Student: The target is a putative pre-16S rRNA nuclease from an Acidimicrobiaceae bacterium.

Target sequence: MRTVALDMGDKRIGIAVSDSNGLLAVPSRVFKRGSDRLGDLRKLASELAEYDAMTVVVGLPLSLSGEIGPKAMMVLEEIELLRAELPNLAVVTHDERMSTISASRALFDAGRSSRSLRQVVDASSAAIILQSWLDANRN

Starting nanobody: QVQLVESGGGLVQAGGSLRLSCAASGFTLSNSFMAWYRQAPGKEREWVAAIFVLAGLIKYADSVKGRFTISRDNAKNTVYLQMNSLKPEDTAVYYCYVFNGDKYWGQGTQVTVSA

Tutor: All structures and outcomes here are computed, with none measured by experiment.

Student: Numbering sequentially along each chain, what happens when the nanobody's CDR3 has Phe99 to Lys and Asn100 to Val?

Tutor: The predicted effect is strongly negative, and no reliable bound structure emerges. Phe99 lies against the target's Pro27, Ser28 and Ala123, while Asn100 only grazes Ser116 and Val120. A charged lysine may suit that largely nonpolar patch badly, though either change could be responsible.

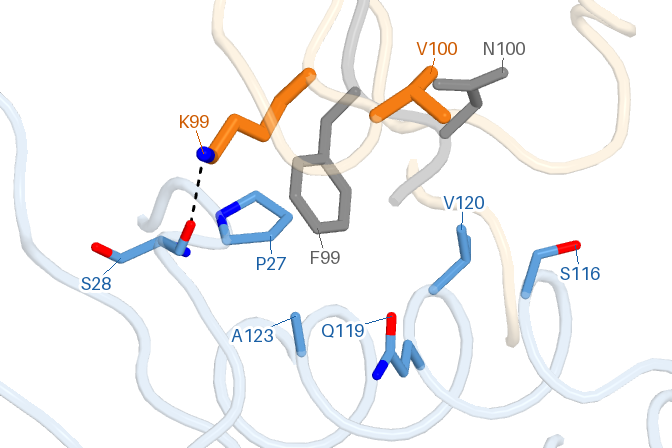
Phe99 to Lys and Asn100 to Val near target Pro27, Ser28, Val120 and Ala123, with old side chains gray, new ones orange and target residues blue. Here and below, any dashes link polar atoms that lie close in one sampled model; a bond that most other predictions lack is treated as absent in the text.

Student: What about Phe33 to Ile in CDR1, with Asn100 to Leu?

Tutor: Predicted affinity is far lower, with no dependable placement on the target. Phe33 rests on the target's Val26 and Pro27, and isoleucine may not reproduce the ring's flat surface. This pair cannot separate that from the effect of Leu100.

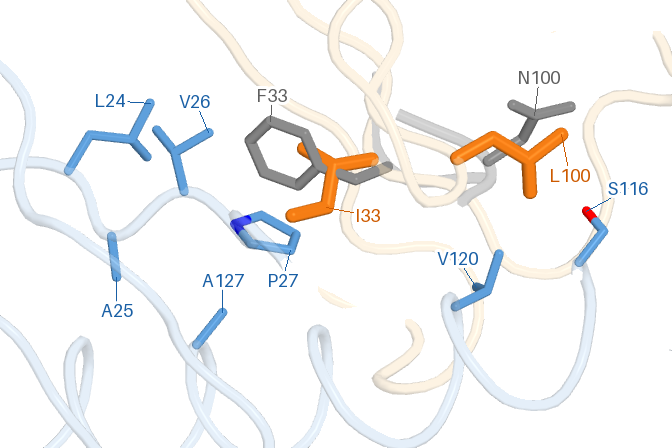
Phe33 to Ile and Asn100 to Leu, overlaid on the parent's pose near target Val26, Pro27 and Val120.

Student: And Phe52 to Trp with Lys59 to Leu, both in CDR2?

Tutor: This is a much poorer predicted binder, and its position is uncertain. Phe52 sits among the target's Leu24, Ala25, Ala127 and Gln131, where tryptophan may be too bulky. Lys59 touches target Leu24 and forms a salt bridge with Asp135, which leucine cannot do.

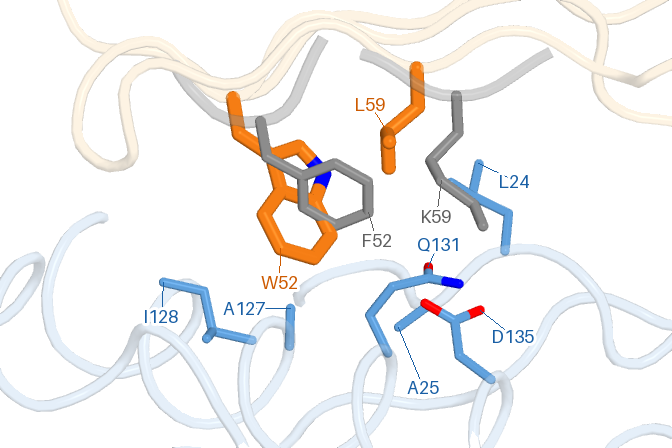
Phe52 to Trp and Lys59 to Leu beside target Leu24, Ala127, Gln131 and Asp135.

Student: How does Phe99 to Tyr fare alone?

Tutor: Predicted affinity is essentially unchanged, so the parent sequence stays. Tyrosine still covers the target's Pro27 and Ala123, though not Ser28. Keeping the ring seems to preserve the packing that matters.

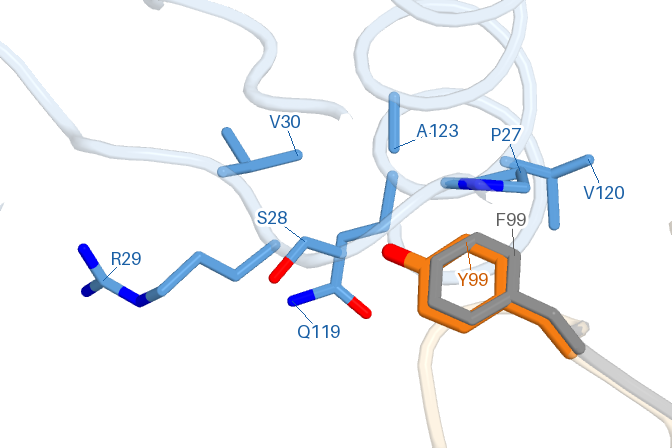
Phe99 to Tyr beside target Pro27, Ser28 and Ala123.

Student: What does Phe33 to Thr do?

Tutor: It is computed to be highly unfavorable, leaving no trustworthy complex. Threonine is small and partly polar, so it probably cannot cover the target's Val26 and Pro27 as the ring does.

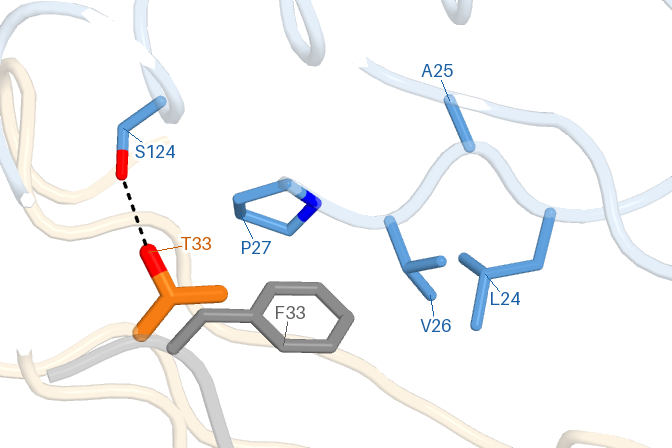
Phe33 to Thr near target Val26 and Pro27.

Student: And Phe33 to Tyr?

Tutor: The predicted effect is strongly negative here too, without a settled binding mode. Only a hydroxyl is added, which suggests that the site by target Val26 and Pro27 lacks room or a polar partner for it.

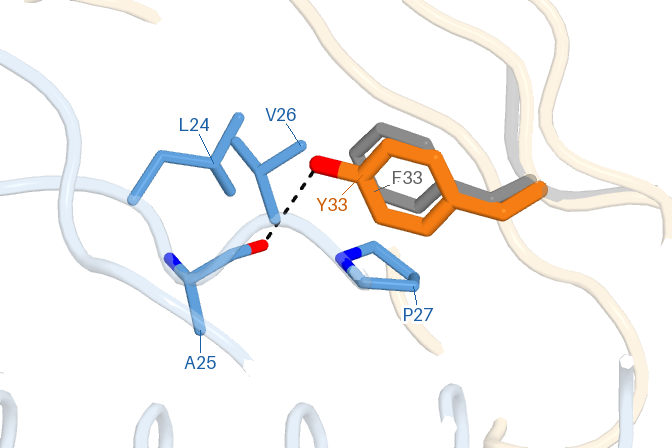
Phe33 to Tyr near target Leu24, Val26 and Pro27.

Student: What about Phe33 to Val?

Tutor: Predicted affinity is much lower, and the nanobody again has no clear placement. Valine is nonpolar but short, so hydrophobicity alone seems insufficient against the target's Val26 and Pro27.

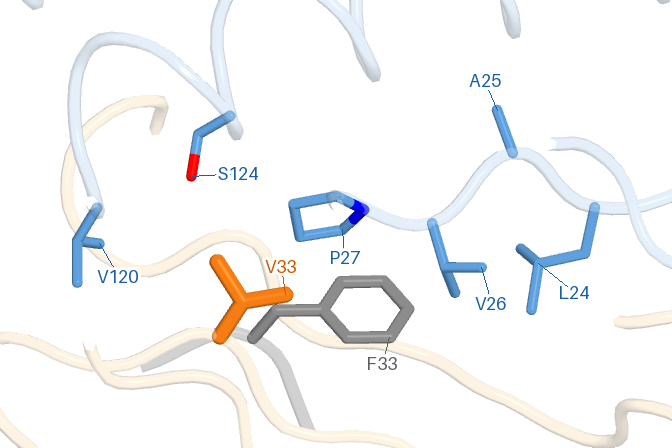
Phe33 to Val near target Ala25, Val26 and Pro27.

Student: Suppose we combine Phe33 to Ile, Phe99 to Leu and, also in CDR3, Asp102 to Leu?

Tutor: That combination is computed to be very unfavorable, with no credible complex. Both rings that meet the target's Pro27 are removed, a plausible cause. Asp102 has no stable contact to lose, but its role isn't isolated.

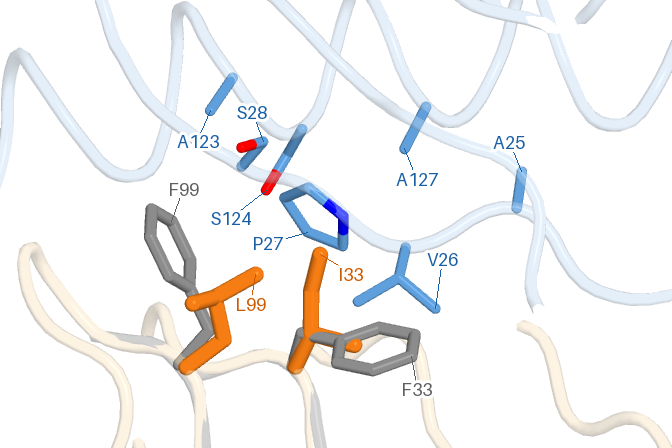
Phe33 to Ile and Phe99 to Leu, overlaid on the parent's pose near target Val26, Pro27 and Ala123.

Student: How about Asn31 to Tyr in CDR1, with Phe52 to Tyr?

Tutor: The predicted effect is positive, and this becomes the parent sequence. Asn31 packs only on the target's Leu117, whereas Tyr31 also reaches Phe108. Tyr52 keeps its packing on target Leu24, Ala25 and Ala127 and adds hydrogen bonds to Gln131 and the Ala25 backbone. Wider nonpolar contact and a hydroxyl with partners could each help.

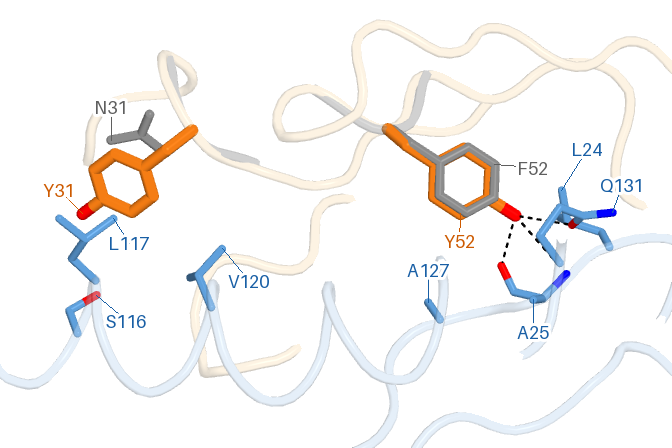
Asn31 to Tyr and Phe52 to Tyr near target Ala25, Leu117, Ala127 and Gln131.

Student: What comes of Ala50 to Val in CDR2, Tyr52 to Phe and Phe99 to Leu?

Tutor: They make a far poorer predicted binder that cannot be placed reliably. Valine may crowd the target's Leu24, which Ala50 touches. Phe52 lacks the hydrogen-bonding hydroxyl, and Leu99 lacks the ring that meets target Pro27. Since the starting design tolerates Phe52, that reversal is unlikely to be the whole explanation.

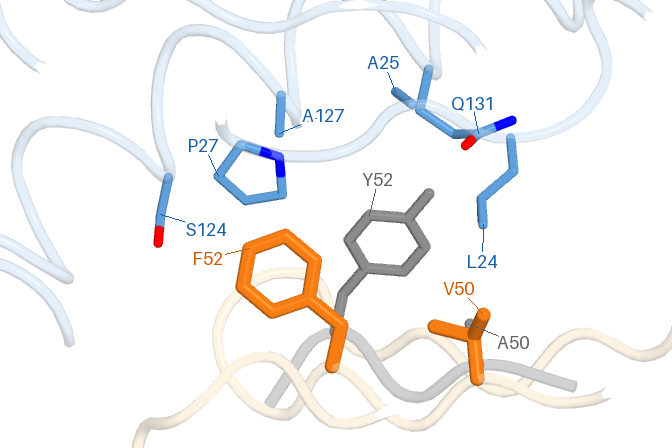
Ala50 to Val and Tyr52 to Phe near target Leu24, Ala25 and Gln131.

Student: And Leu54 to Met in CDR2, with Lys103 to Tyr in CDR3?

Tutor: Predicted affinity is lower. Met54 retains leucine's backbone hydrogen bond to target Ser104 and its packing on Ser104, Phe108, Val121 and Ser124, adding Arg105 and Ile128. However, Tyr103 gives up lysine's contact with target Ser28, and the nanobody's framework Trp47 stops packing on target Asp19. Those losses may outweigh the additions.

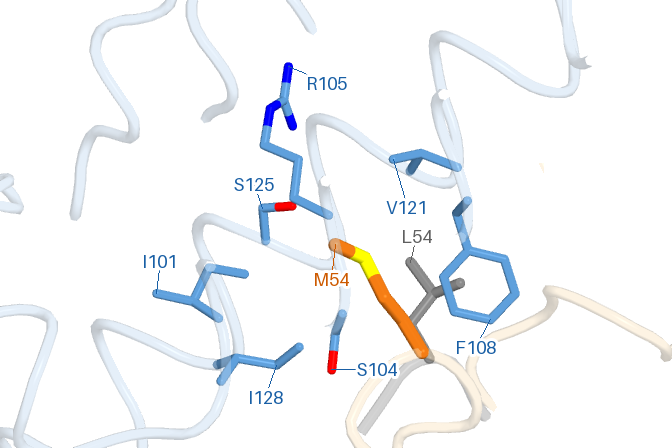
Leu54 to Met among target Ser104, Arg105, Phe108, Val121 and Ile128.

Student: What about Leu57 to Gln in CDR2, Phe99 to Ile and Asn100 to Leu?

Tutor: The predicted effect is heavily negative. Ile99 keeps the target's Pro27 but loses Ser28 and Ala123. Position 100 packs on target Val120 either way, and position 57 trades a faint contact with target Gln131 for one with Thr100. The missing ring is the likeliest cause, though it isn't tested alone.

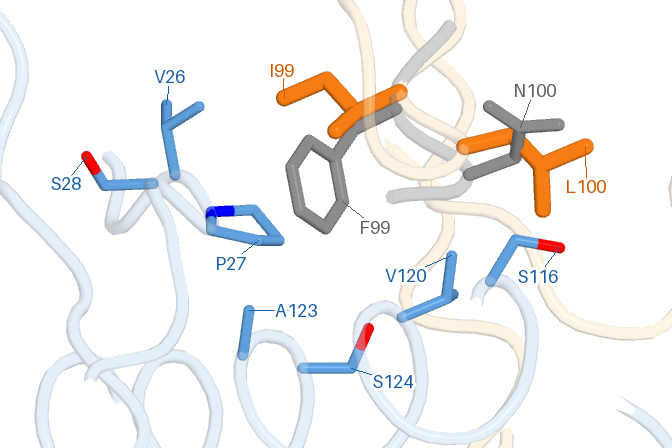
Phe99 to Ile and Asn100 to Leu near target Pro27, Ser28, Val120 and Ala123.

Student: How do Tyr31 to Phe and Leu54 to Ile compare?

Tutor: Together they are computed to be about neutral, and neither is kept. Phe31 still packs on the target's Phe108 and Leu117, so that contact seems to need only the ring. Ile54 keeps the backbone hydrogen bond to target Ser104, but packs on Val120 in place of leucine's broader patch, with no evident net cost.

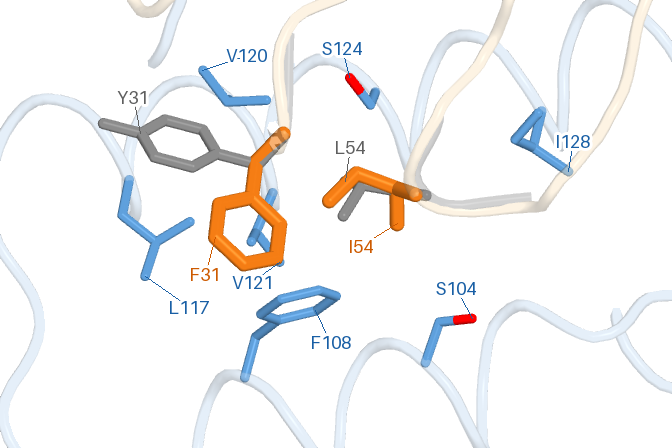
Tyr31 to Phe and Leu54 to Ile near target Ser104, Phe108, Leu117 and Val120.

Student: What happens with Phe33 to Leu, Lys59 to His and, in CDR3, Gly101 to Asp?

Tutor: Predicted affinity drops sharply, and no convincing complex forms. The ring on target Val26 and Pro27 is gone, and the shorter, mostly neutral histidine probably cannot sustain the salt bridge to target Asp135. Gly101 only brushes the target's Gln119 and Val120, and the effect of aspartate there is unclear.

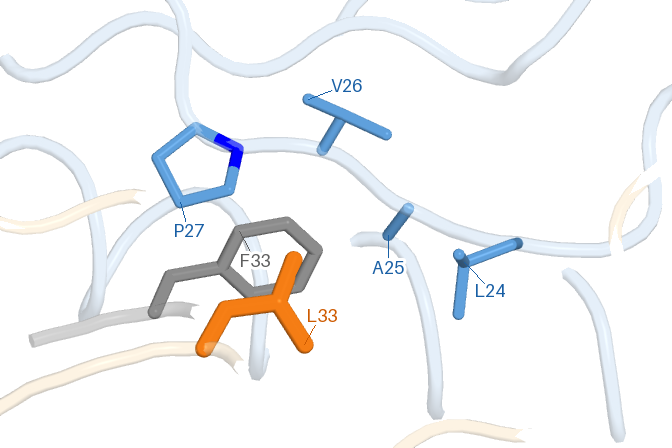
Phe33 to Leu near target Leu24, Val26 and Pro27.

Student: And Ala55 to Asn in CDR2?

Tutor: It is a better predicted binder and becomes the parent sequence. Asparagine packs on the target's Ile128, as alanine does, so the differences lie nearby. Tyr52 and Leu54 now reach Ile128 too, and Leu54 gains target Ile101 while losing Ser124. The loop may be settling more snugly against the target's helices.

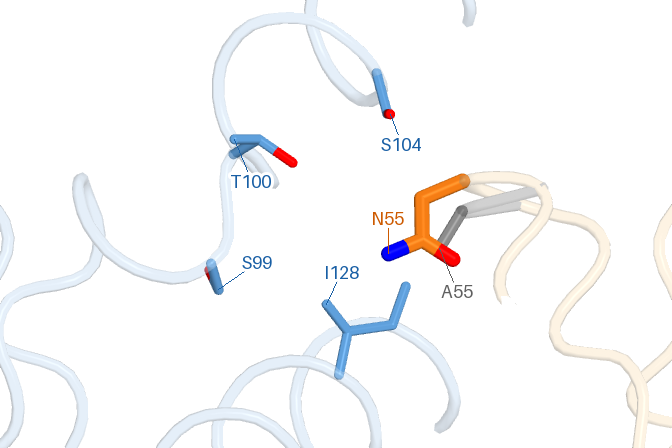
Ala55 to Asn near target Thr100, Ser104 and Ile128.

Student: What about Val53 to Ala in CDR2, Asn100 to Ser and Gly101 to Glu?

Tutor: The set is computed to be favorable, and all three enter the parent sequence. Position 53 has no stable contact before or after, and Ser100, like asparagine, skims target Val120. Glu101 packs on target Ser116, where glycine has no side chain to offer. Elsewhere, Tyr31 gains a backbone hydrogen bond with target Ser124, and Leu54 reaches Ser125. The fit may improve overall, but no single change can be credited.

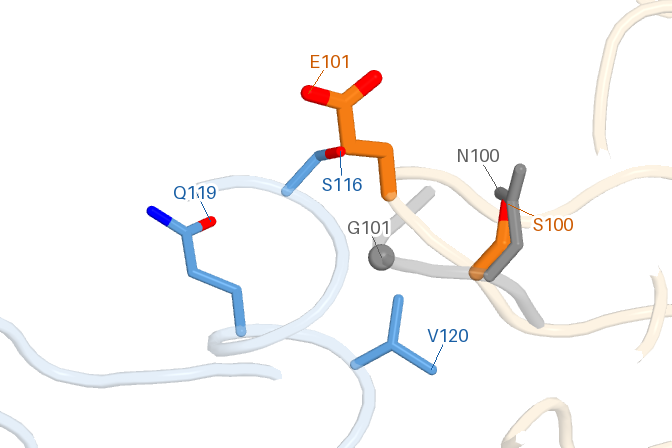
Asn100 to Ser and Gly101 to Glu near target Ser116, Gln119 and Val120.

Student: And Gly56 to Asn in CDR2?

Tutor: Predicted affinity is about the same, so glycine stays. Neither residue makes a lasting contact with the target, which probably explains the indifference.

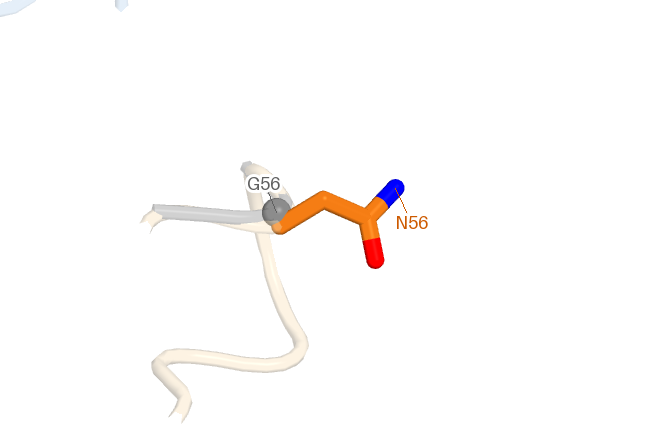
Gly56 to Asn, with no target residue close enough to draw.

Student: Which design is best overall?

Tutor: It carries Asn31 to Tyr, Phe52 to Tyr, Val53 to Ala, Ala55 to Asn, Asn100 to Ser and Gly101 to Glu. Its predicted affinity is far higher than the starting nanobody's, and its interface is modelled with confidence.

Final sequence: QVQLVESGGGLVQAGGSLRLSCAASGFTLSYSFMAWYRQAPGKEREWVAAIYALNGLIKYADSVKGRFTISRDNAKNTVYLQMNSLKPEDTAVYYCYVFSEDKYWGQGTQVTVSA

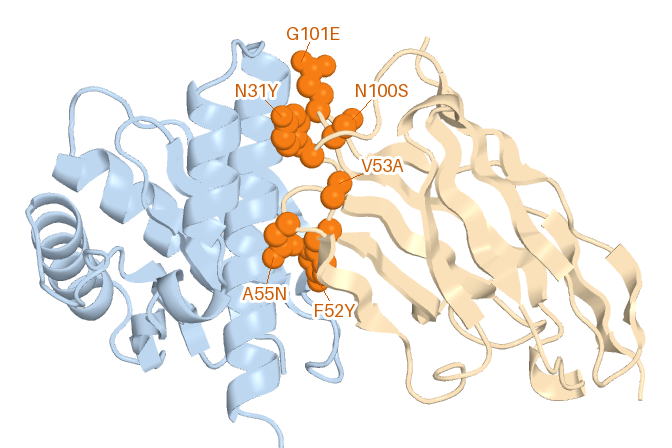
The whole final complex, with the target pale blue, the nanobody pale orange and side chains that differ from the start as orange spheres.

Student: So what does this target want from a binder?

Tutor: The predictions favor aromatic rings on the target's strand around Val26 and Pro27: phenylalanine specifically at nanobody position 33, and phenylalanine or tyrosine at 99. Trp47 and the small Ala50 cover target Leu24, while Lys59 supplies a positive charge for Asp135.

Along the target's helices, they favor a ring at position 31 against Phe108 and Leu117, a nonpolar side chain such as Leu54 near Val121, and Asn55 against Ile128. Tyr52 bridges strand and helix, hydrogen bonding to target Ala25 and Gln131. Ala53, Ser100 and Glu101 are supported only as a group.

Above all, the predictions argue against replacing Phe33, even with tyrosine. Removing the ring at 99 or replacing Lys59 or Lys103 also looks risky, although those changes appear only in combinations.